Client: The site includes an aromatic landmark, a phenylalanine on one of the target's strands. Our target is a PAS domain-containing protein from Nisaea sp., possibly just one domain, and the binder is a nanobody, numbered sequentially.

Target: MFLFWQQKSGGRKAPARNDFDVPELLPWLPHLMLSDLLHDGTDIRFRVIGTWITEQFGRDDSGKTASEINFAGRSQSILAQYNLAASEMAPVKFRGAFINYTGAEDFRIAERLVLPLSTDGETCTKLLTGIYFLDS

Starting binder: EVQLVESGGGLVQPGGSLRLSCAASGRTSDVYPNGWFRQAPGQEREFVALIEVDEGLIDYSDSAKGRFTISRDNAKNTVYLQMNSLKPEDTGVYFCAARVKDDDRRRYWGQGTQVTVSS

Consultant: That landmark is the target's Phe107, which the binder's Phe37, Leu50, Ala97, Arg107 and Trp109 contact. All structures and binding effects here are inferred by computation, not observed.

Client: The first step swaps the binder's Gly56 to Glu and Asp59 to Trp, in CDR2.

Consultant: The pair is predicted to be deleterious. Gly56 has no stable contact, but Asp59 forms a salt bridge with the target's Arg74 and a hydrogen bond to its Ala97 backbone. Tryptophan cannot supply that charge, a plausible cause, though the variant's pose is unreliable.

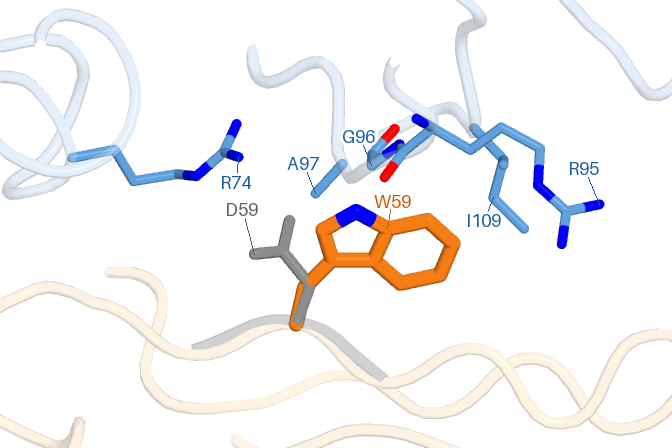
Asp59 to Trp overlaid on the earlier pose near target Arg74 and Ala97, with the old side chain gray, the new orange and target residues blue. In every panel, a dashed line is a polar contact in that particular model; only those that persist from model to model count as bonds in the text.

Client: What about Leu50 to Lys, also in CDR2?

Consultant: It is predicted to be harmful. Leu50 rests on the target's Ala97, Phe107 and Ile109, a nonpolar patch where burying a charge is probably costly. The lysine variant has no dependable placement.

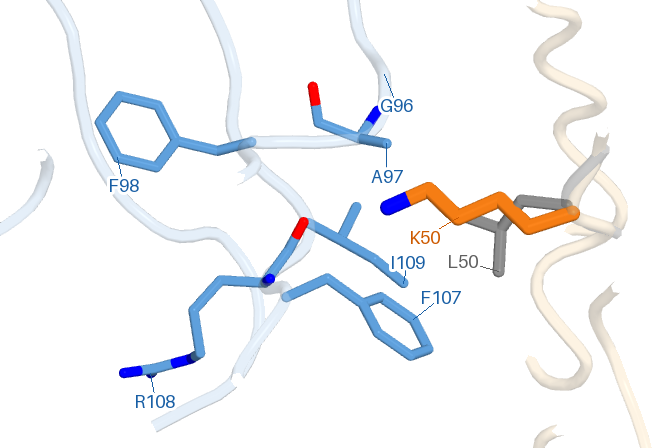
Leu50 to Lys overlaid on the earlier pose near target Ala97, Phe107 and Ile109.

Client: And nearby Glu52 to Arg?

Consultant: The reversal is predicted to be deleterious. Glu52 lies against the target's Ile109, which offers arginine no charge partner, but the pose becomes too uncertain to confirm a cause.

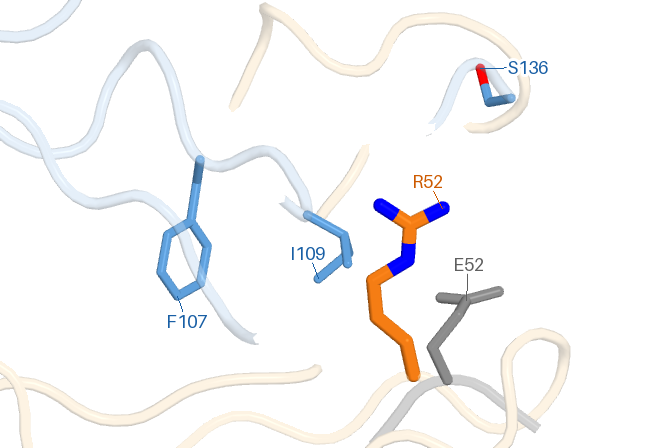
Glu52 to Arg near target Phe107, Ile109 and Ser136.

Client: In CDR3, Asp104 to Tyr and Arg107 to Phe?

Consultant: Together they are predicted to be harmful. Removing Asp104 should ease repulsion from the target's Asp135, but phenylalanine cannot reproduce Arg107's hydrogen bond to the target's Phe107 backbone. Where either ring sits is unresolved.

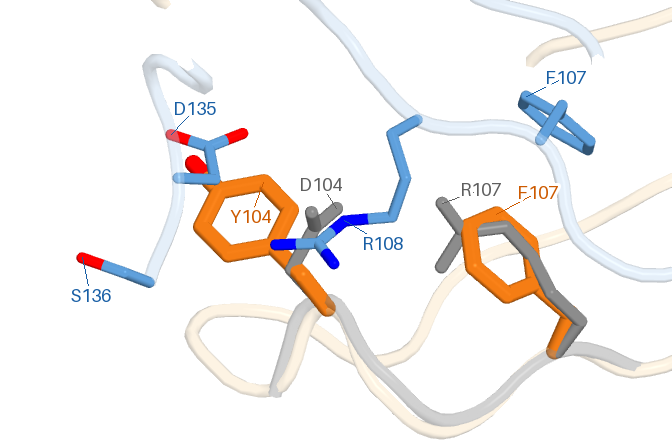
Asp104 to Tyr and Arg107 to Phe overlaid on the earlier pose near target Phe107 and Asp135.

Client: Tyr32 to Val in CDR1, with Asp102 to Gly in CDR3?

Consultant: This is predicted to be beneficial and becomes the current lead. Neither position holds a steady target contact before or after, so direct contacts don't explain the gain.

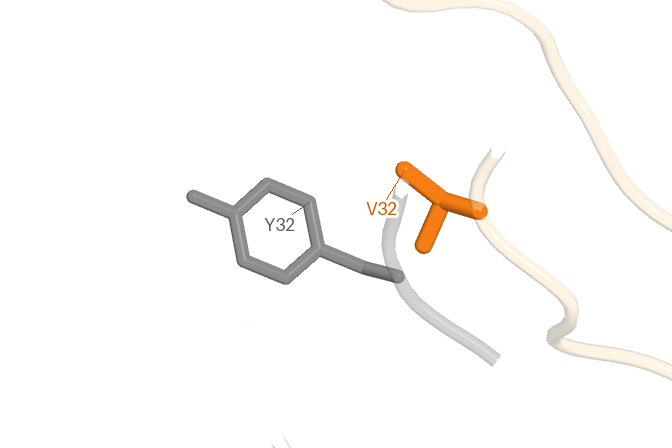
Tyr32 to Val, with no target residue close enough to draw.

Client: From there, Leu50 to Phe and Glu52 to Tyr?

Consultant: The combination is predicted to be strongly deleterious. Both original residues touch the target's Ile109, and two rings may crowd it, although the modelled arrangement is doubtful.

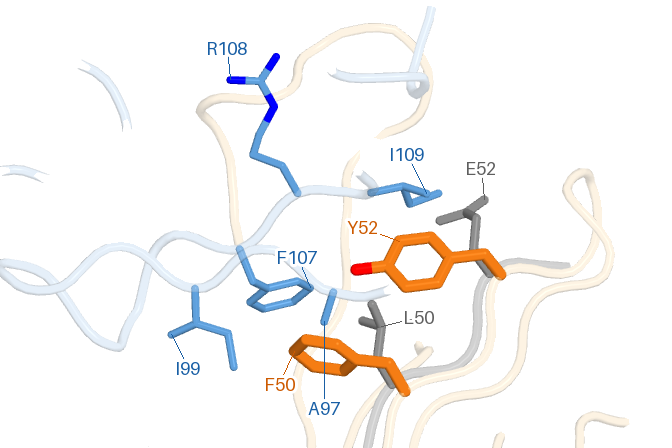
Leu50 to Phe and Glu52 to Tyr near target Ala97, Phe107 and Ile109.

Client: Asn34 to Ile in CDR1, plus Ala97 to Tyr in CDR3?

Consultant: That is predicted to be very harmful. The binder's Asn34 only grazes the target's Phe107, while its small Ala97 sits against the ring. Tyrosine may not fit there, but no clear pose emerges and neither swap is tested alone.

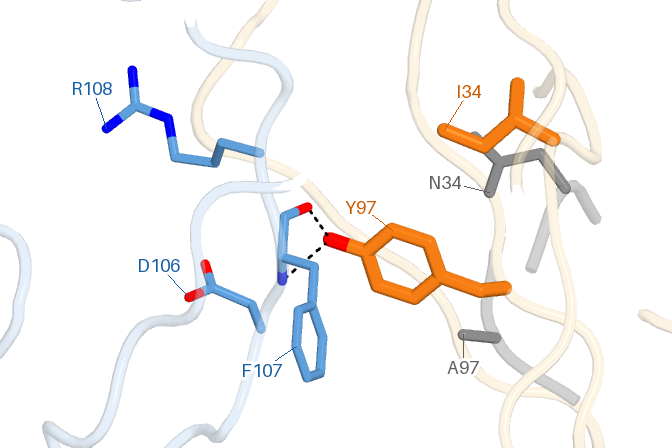
Ala97 to Tyr and Asn34 to Ile near target Asp106, Phe107 and Arg108.

Client: Leu50 to Phe, Leu57 to Phe and Arg107 to Leu?

Consultant: This step is predicted to be highly deleterious, leaving the docking uncertain. Leu57, in CDR2, covers the target's Arg95, Gly96 and Ile109. In the current lead, Arg107 also forms a salt bridge with the target's Asp106. Three interface residues change, so blame is hard to assign.

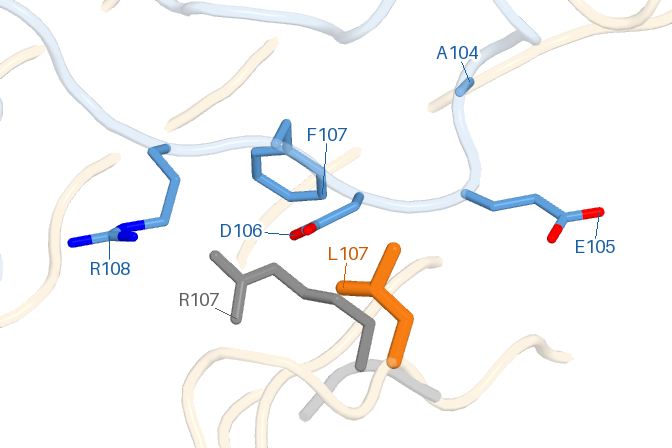
Arg107 to Leu near target Asp106, Phe107 and Arg108.

Client: Leu50 to Phe with two CDR3 swaps, Arg105 to Thr and Arg107 to Asn?

Consultant: These are predicted to be severely harmful, with no trustworthy pose. Threonine removes a positive charge near the target's Arg108, but asparagine cannot keep the salt bridge to its Asp106, and Leu50's packing may suffer too.

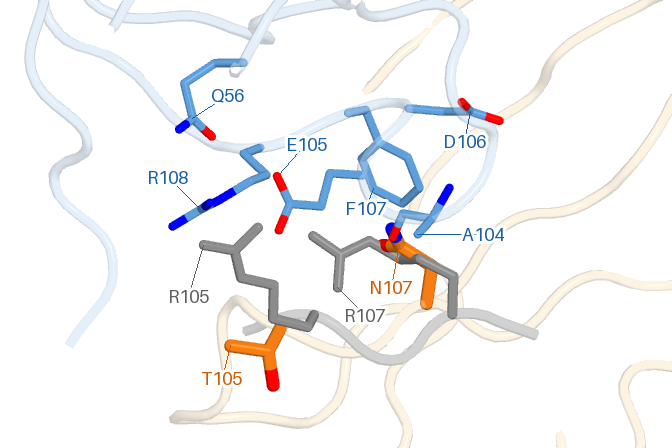
Arg107 to Asn and Arg105 to Thr near target Asp106, Phe107 and Arg108.

Client: Glu55 to Asp, in CDR2?

Consultant: It is predicted to be deleterious. Glu55 makes a backbone hydrogen bond with the target's Arg95, its salt-bridge partner in the starting design. Aspartate keeps the charge, so shorter reach or altered loop shape may matter; its position is uncertain.

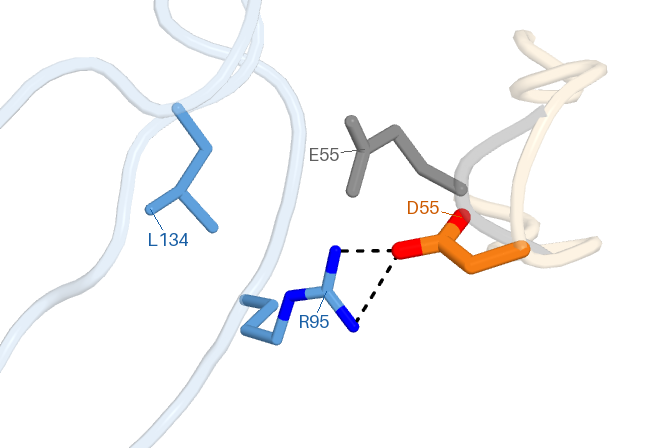
Glu55 to Asp near target Arg95 and Leu134.

Client: Arg105 to Met?

Consultant: The swap is predicted to be neutral and is not kept. Arg105 sits near the target's like-charged Arg108, whereas methionine makes no lasting contact. That repulsion seems to cost little.

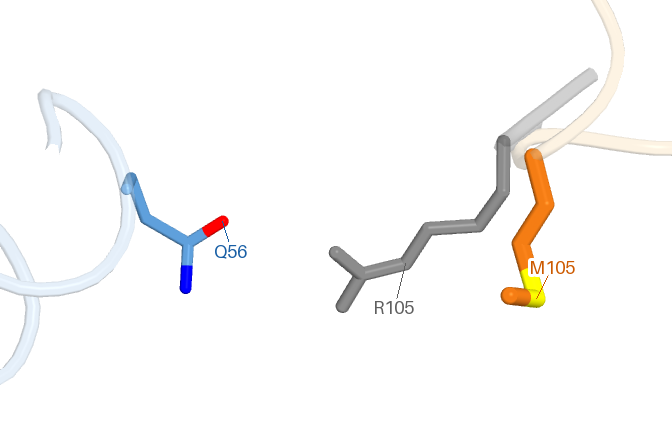
Arg105 to Met near target Gln56.

Client: Leu50 to Ile, with Arg99 to Trp and Asp104 to Ala in CDR3?

Consultant: The trio is predicted to be strongly harmful. Alanine removes a like charge near the target's Asp135, but tryptophan forfeits Arg99's salt bridge to that same residue. Branched isoleucine might also pack differently. Without a credible pose, these remain possibilities.

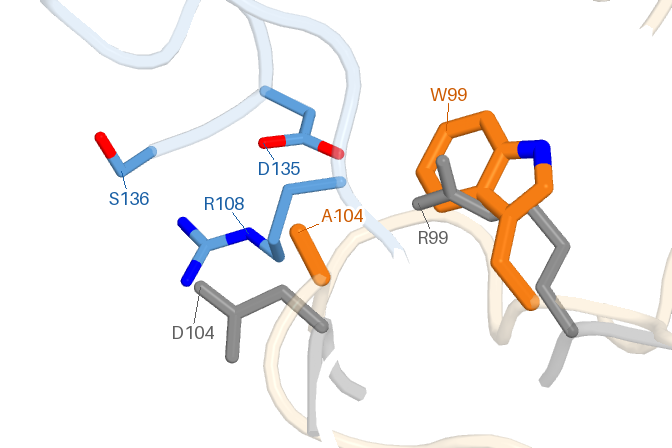
Asp104 to Ala and Arg99 to Trp near target Arg108, Asp135 and Ser136.

Client: Glu55 to Asp, Leu57 to Tyr and Arg107 to Leu?

Consultant: They are predicted to be deleterious. The swaps alter both CDR2 neighbors of the target's Arg95 and remove the charge facing its Asp106. The new contacts are undetermined, and tyrosine's own effect is hidden.

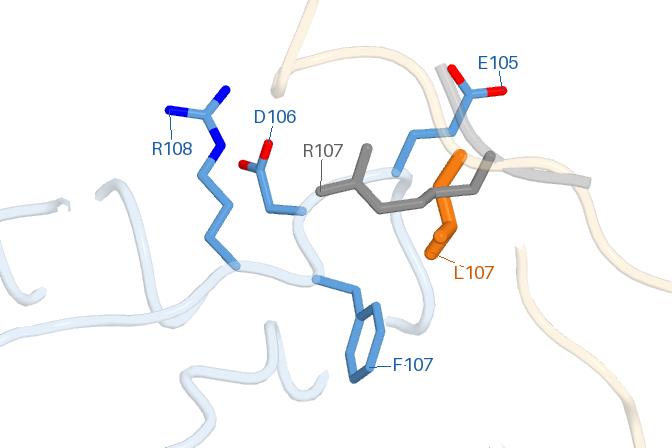
Arg107 to Leu near target Glu105, Asp106 and Phe107.

Client: Leu57 to Phe and Asp59 to Thr?

Consultant: This pair is predicted to be very harmful. Threonine, like tryptophan earlier, cannot form the salt bridge with the target's Arg74. That makes it a suspect, though the fit of both new residues is unclear.

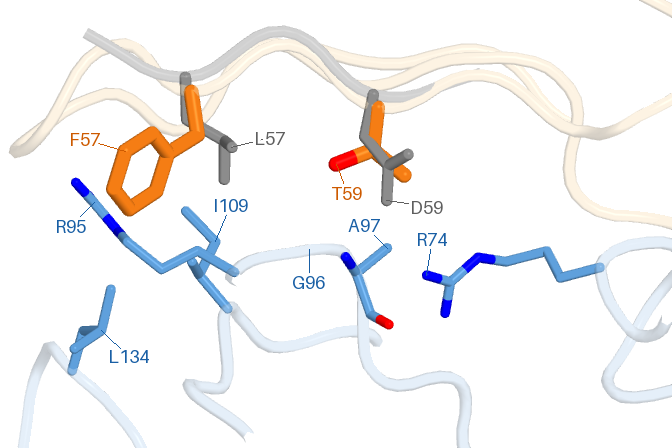
Leu57 to Phe and Asp59 to Thr overlaid on the earlier pose near target Arg74, Arg95 and Ile109.

Client: Arg107 to Leu alone?

Consultant: It is predicted to be strongly deleterious. The pose is unsettled, but leucine can offer neither the salt bridge to the target's Asp106 nor a side-chain hydrogen bond to its Phe107 backbone. This swap could account for the earlier losses that include it.

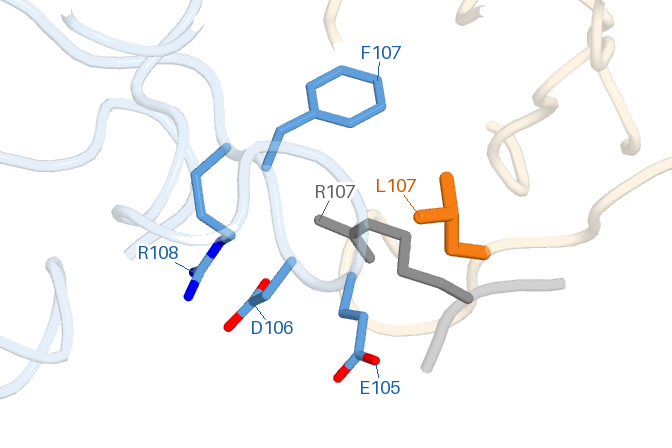
Arg107 to Leu near target Asp106, Phe107 and Arg108.

Client: Pro33 to Ile in CDR1, Leu57 to Phe, and Lys101 to Arg in CDR3?

Consultant: The set is predicted to be helpful, and all three enter the current lead. Phe57 covers the target's Arg95, Gly96 and Ile109 as leucine does, perhaps more fully. Positions 33 and 101 have no steady contact either way. No single swap earns the credit, but Phe57's earlier losses probably reflect its companions.

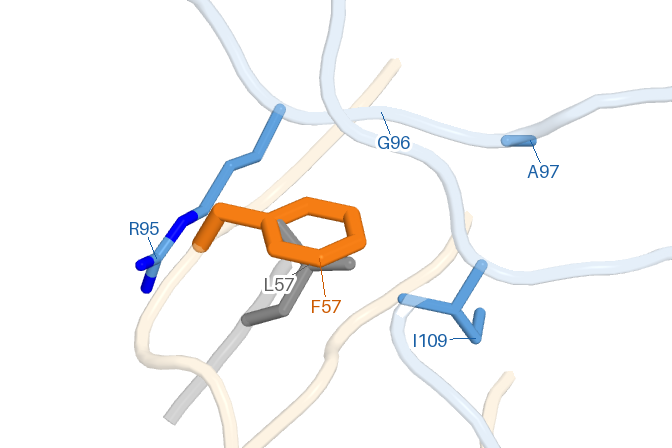
Leu57 to Phe near target Arg95, Gly96 and Ile109.

Client: Glu52 to Trp?

Consultant: It is predicted to be beneficial and is carried forward. Glutamate touches only the target's Ile109; tryptophan also reaches its Leu134 and Asp135, probably burying more nonpolar surface. The binder's Ile33 now meets the target's Arg108 and Asp135, and Arg99 gains a hydrogen bond to the Asp135 backbone. Glu55 loses its salt bridge to the target's Arg95, apparently an affordable trade.

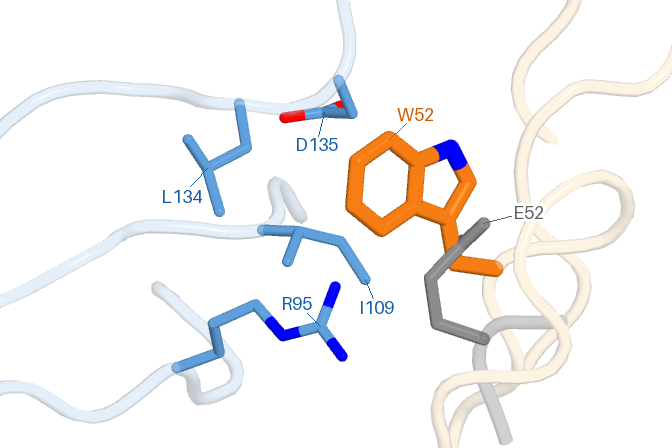
Glu52 to Trp near target Ile109, Leu134 and Asp135.

Client: Ile33 to Phe, Leu50 to Arg and Arg107 to Lys?

Consultant: These are predicted to be severely deleterious, and the binding geometry becomes unclear. Ile33 now nestles among the target's Phe107, Arg108, Ile109 and Asp135, where a ring may be cramped. Arginine brings charge to the nonpolar patch, while lysine keeps Arg107's charge but not its flat head group. Any could contribute.

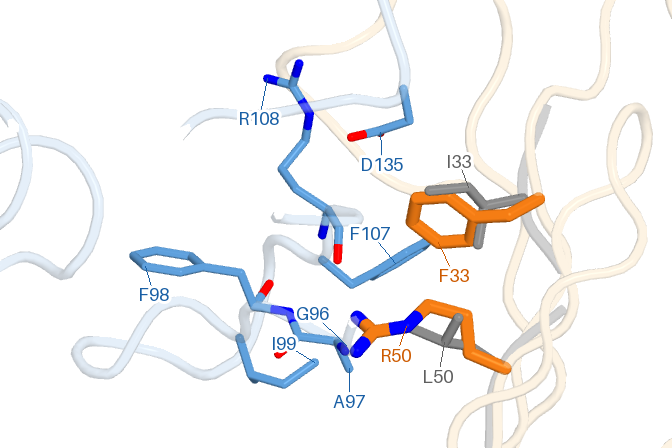
Ile33 to Phe and Leu50 to Arg overlaid on the earlier pose near target Ala97, Phe107 and Asp135.

Client: Which design is best overall?

Consultant: The current lead, carrying Tyr32 to Val, Pro33 to Ile, Glu52 to Trp, Leu57 to Phe, Lys101 to Arg and Asp102 to Gly. It is predicted to be far better than the start, with moderate confidence in its interface.

Final binder: EVQLVESGGGLVQPGGSLRLSCAASGRTSDVVINGWFRQAPGQEREFVALIWVDEGFIDYSDSAKGRFTISRDNAKNTVYLQMNSLKPEDTGVYFCAARVRGDDRRRYWGQGTQVTVSS

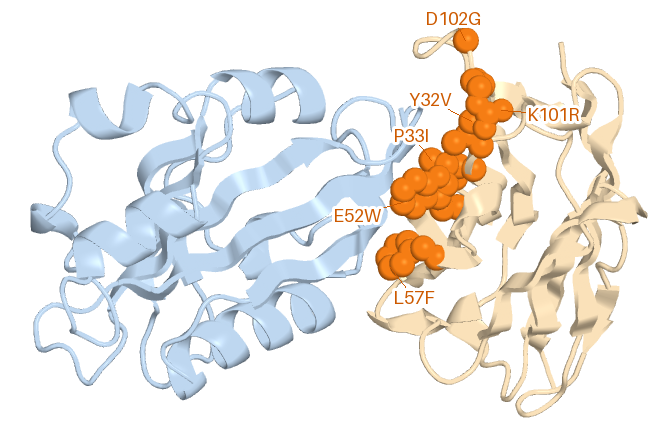
The final complex, target pale blue and binder pale orange, with changed side chains as orange spheres.

Client: So what does this target want?

Consultant: The predictions favor nonpolar cover for its Ala97, Ile99, Phe107 and Ile109, from the binder's Ile33, Phe37, Phe47, Leu50, Phe57, small Ala97 and Trp109, with Trp52 extending to the target's Leu134. Around that, they favor matched charges: binder Asp59 with target Arg74, Arg99 with Asp135, and Arg107 with Asp106. The binder's Asp62, never varied, hydrogen-bonds along the target's Gly73 to Ser77 stretch.

They disfavor lysine at binder position 50, arginine at 52, aspartate at 55 and leucine at 107. Bulk at 50 or 97, and removing the charge at 59 or 99, also look unfavorable, though only combined swaps support that.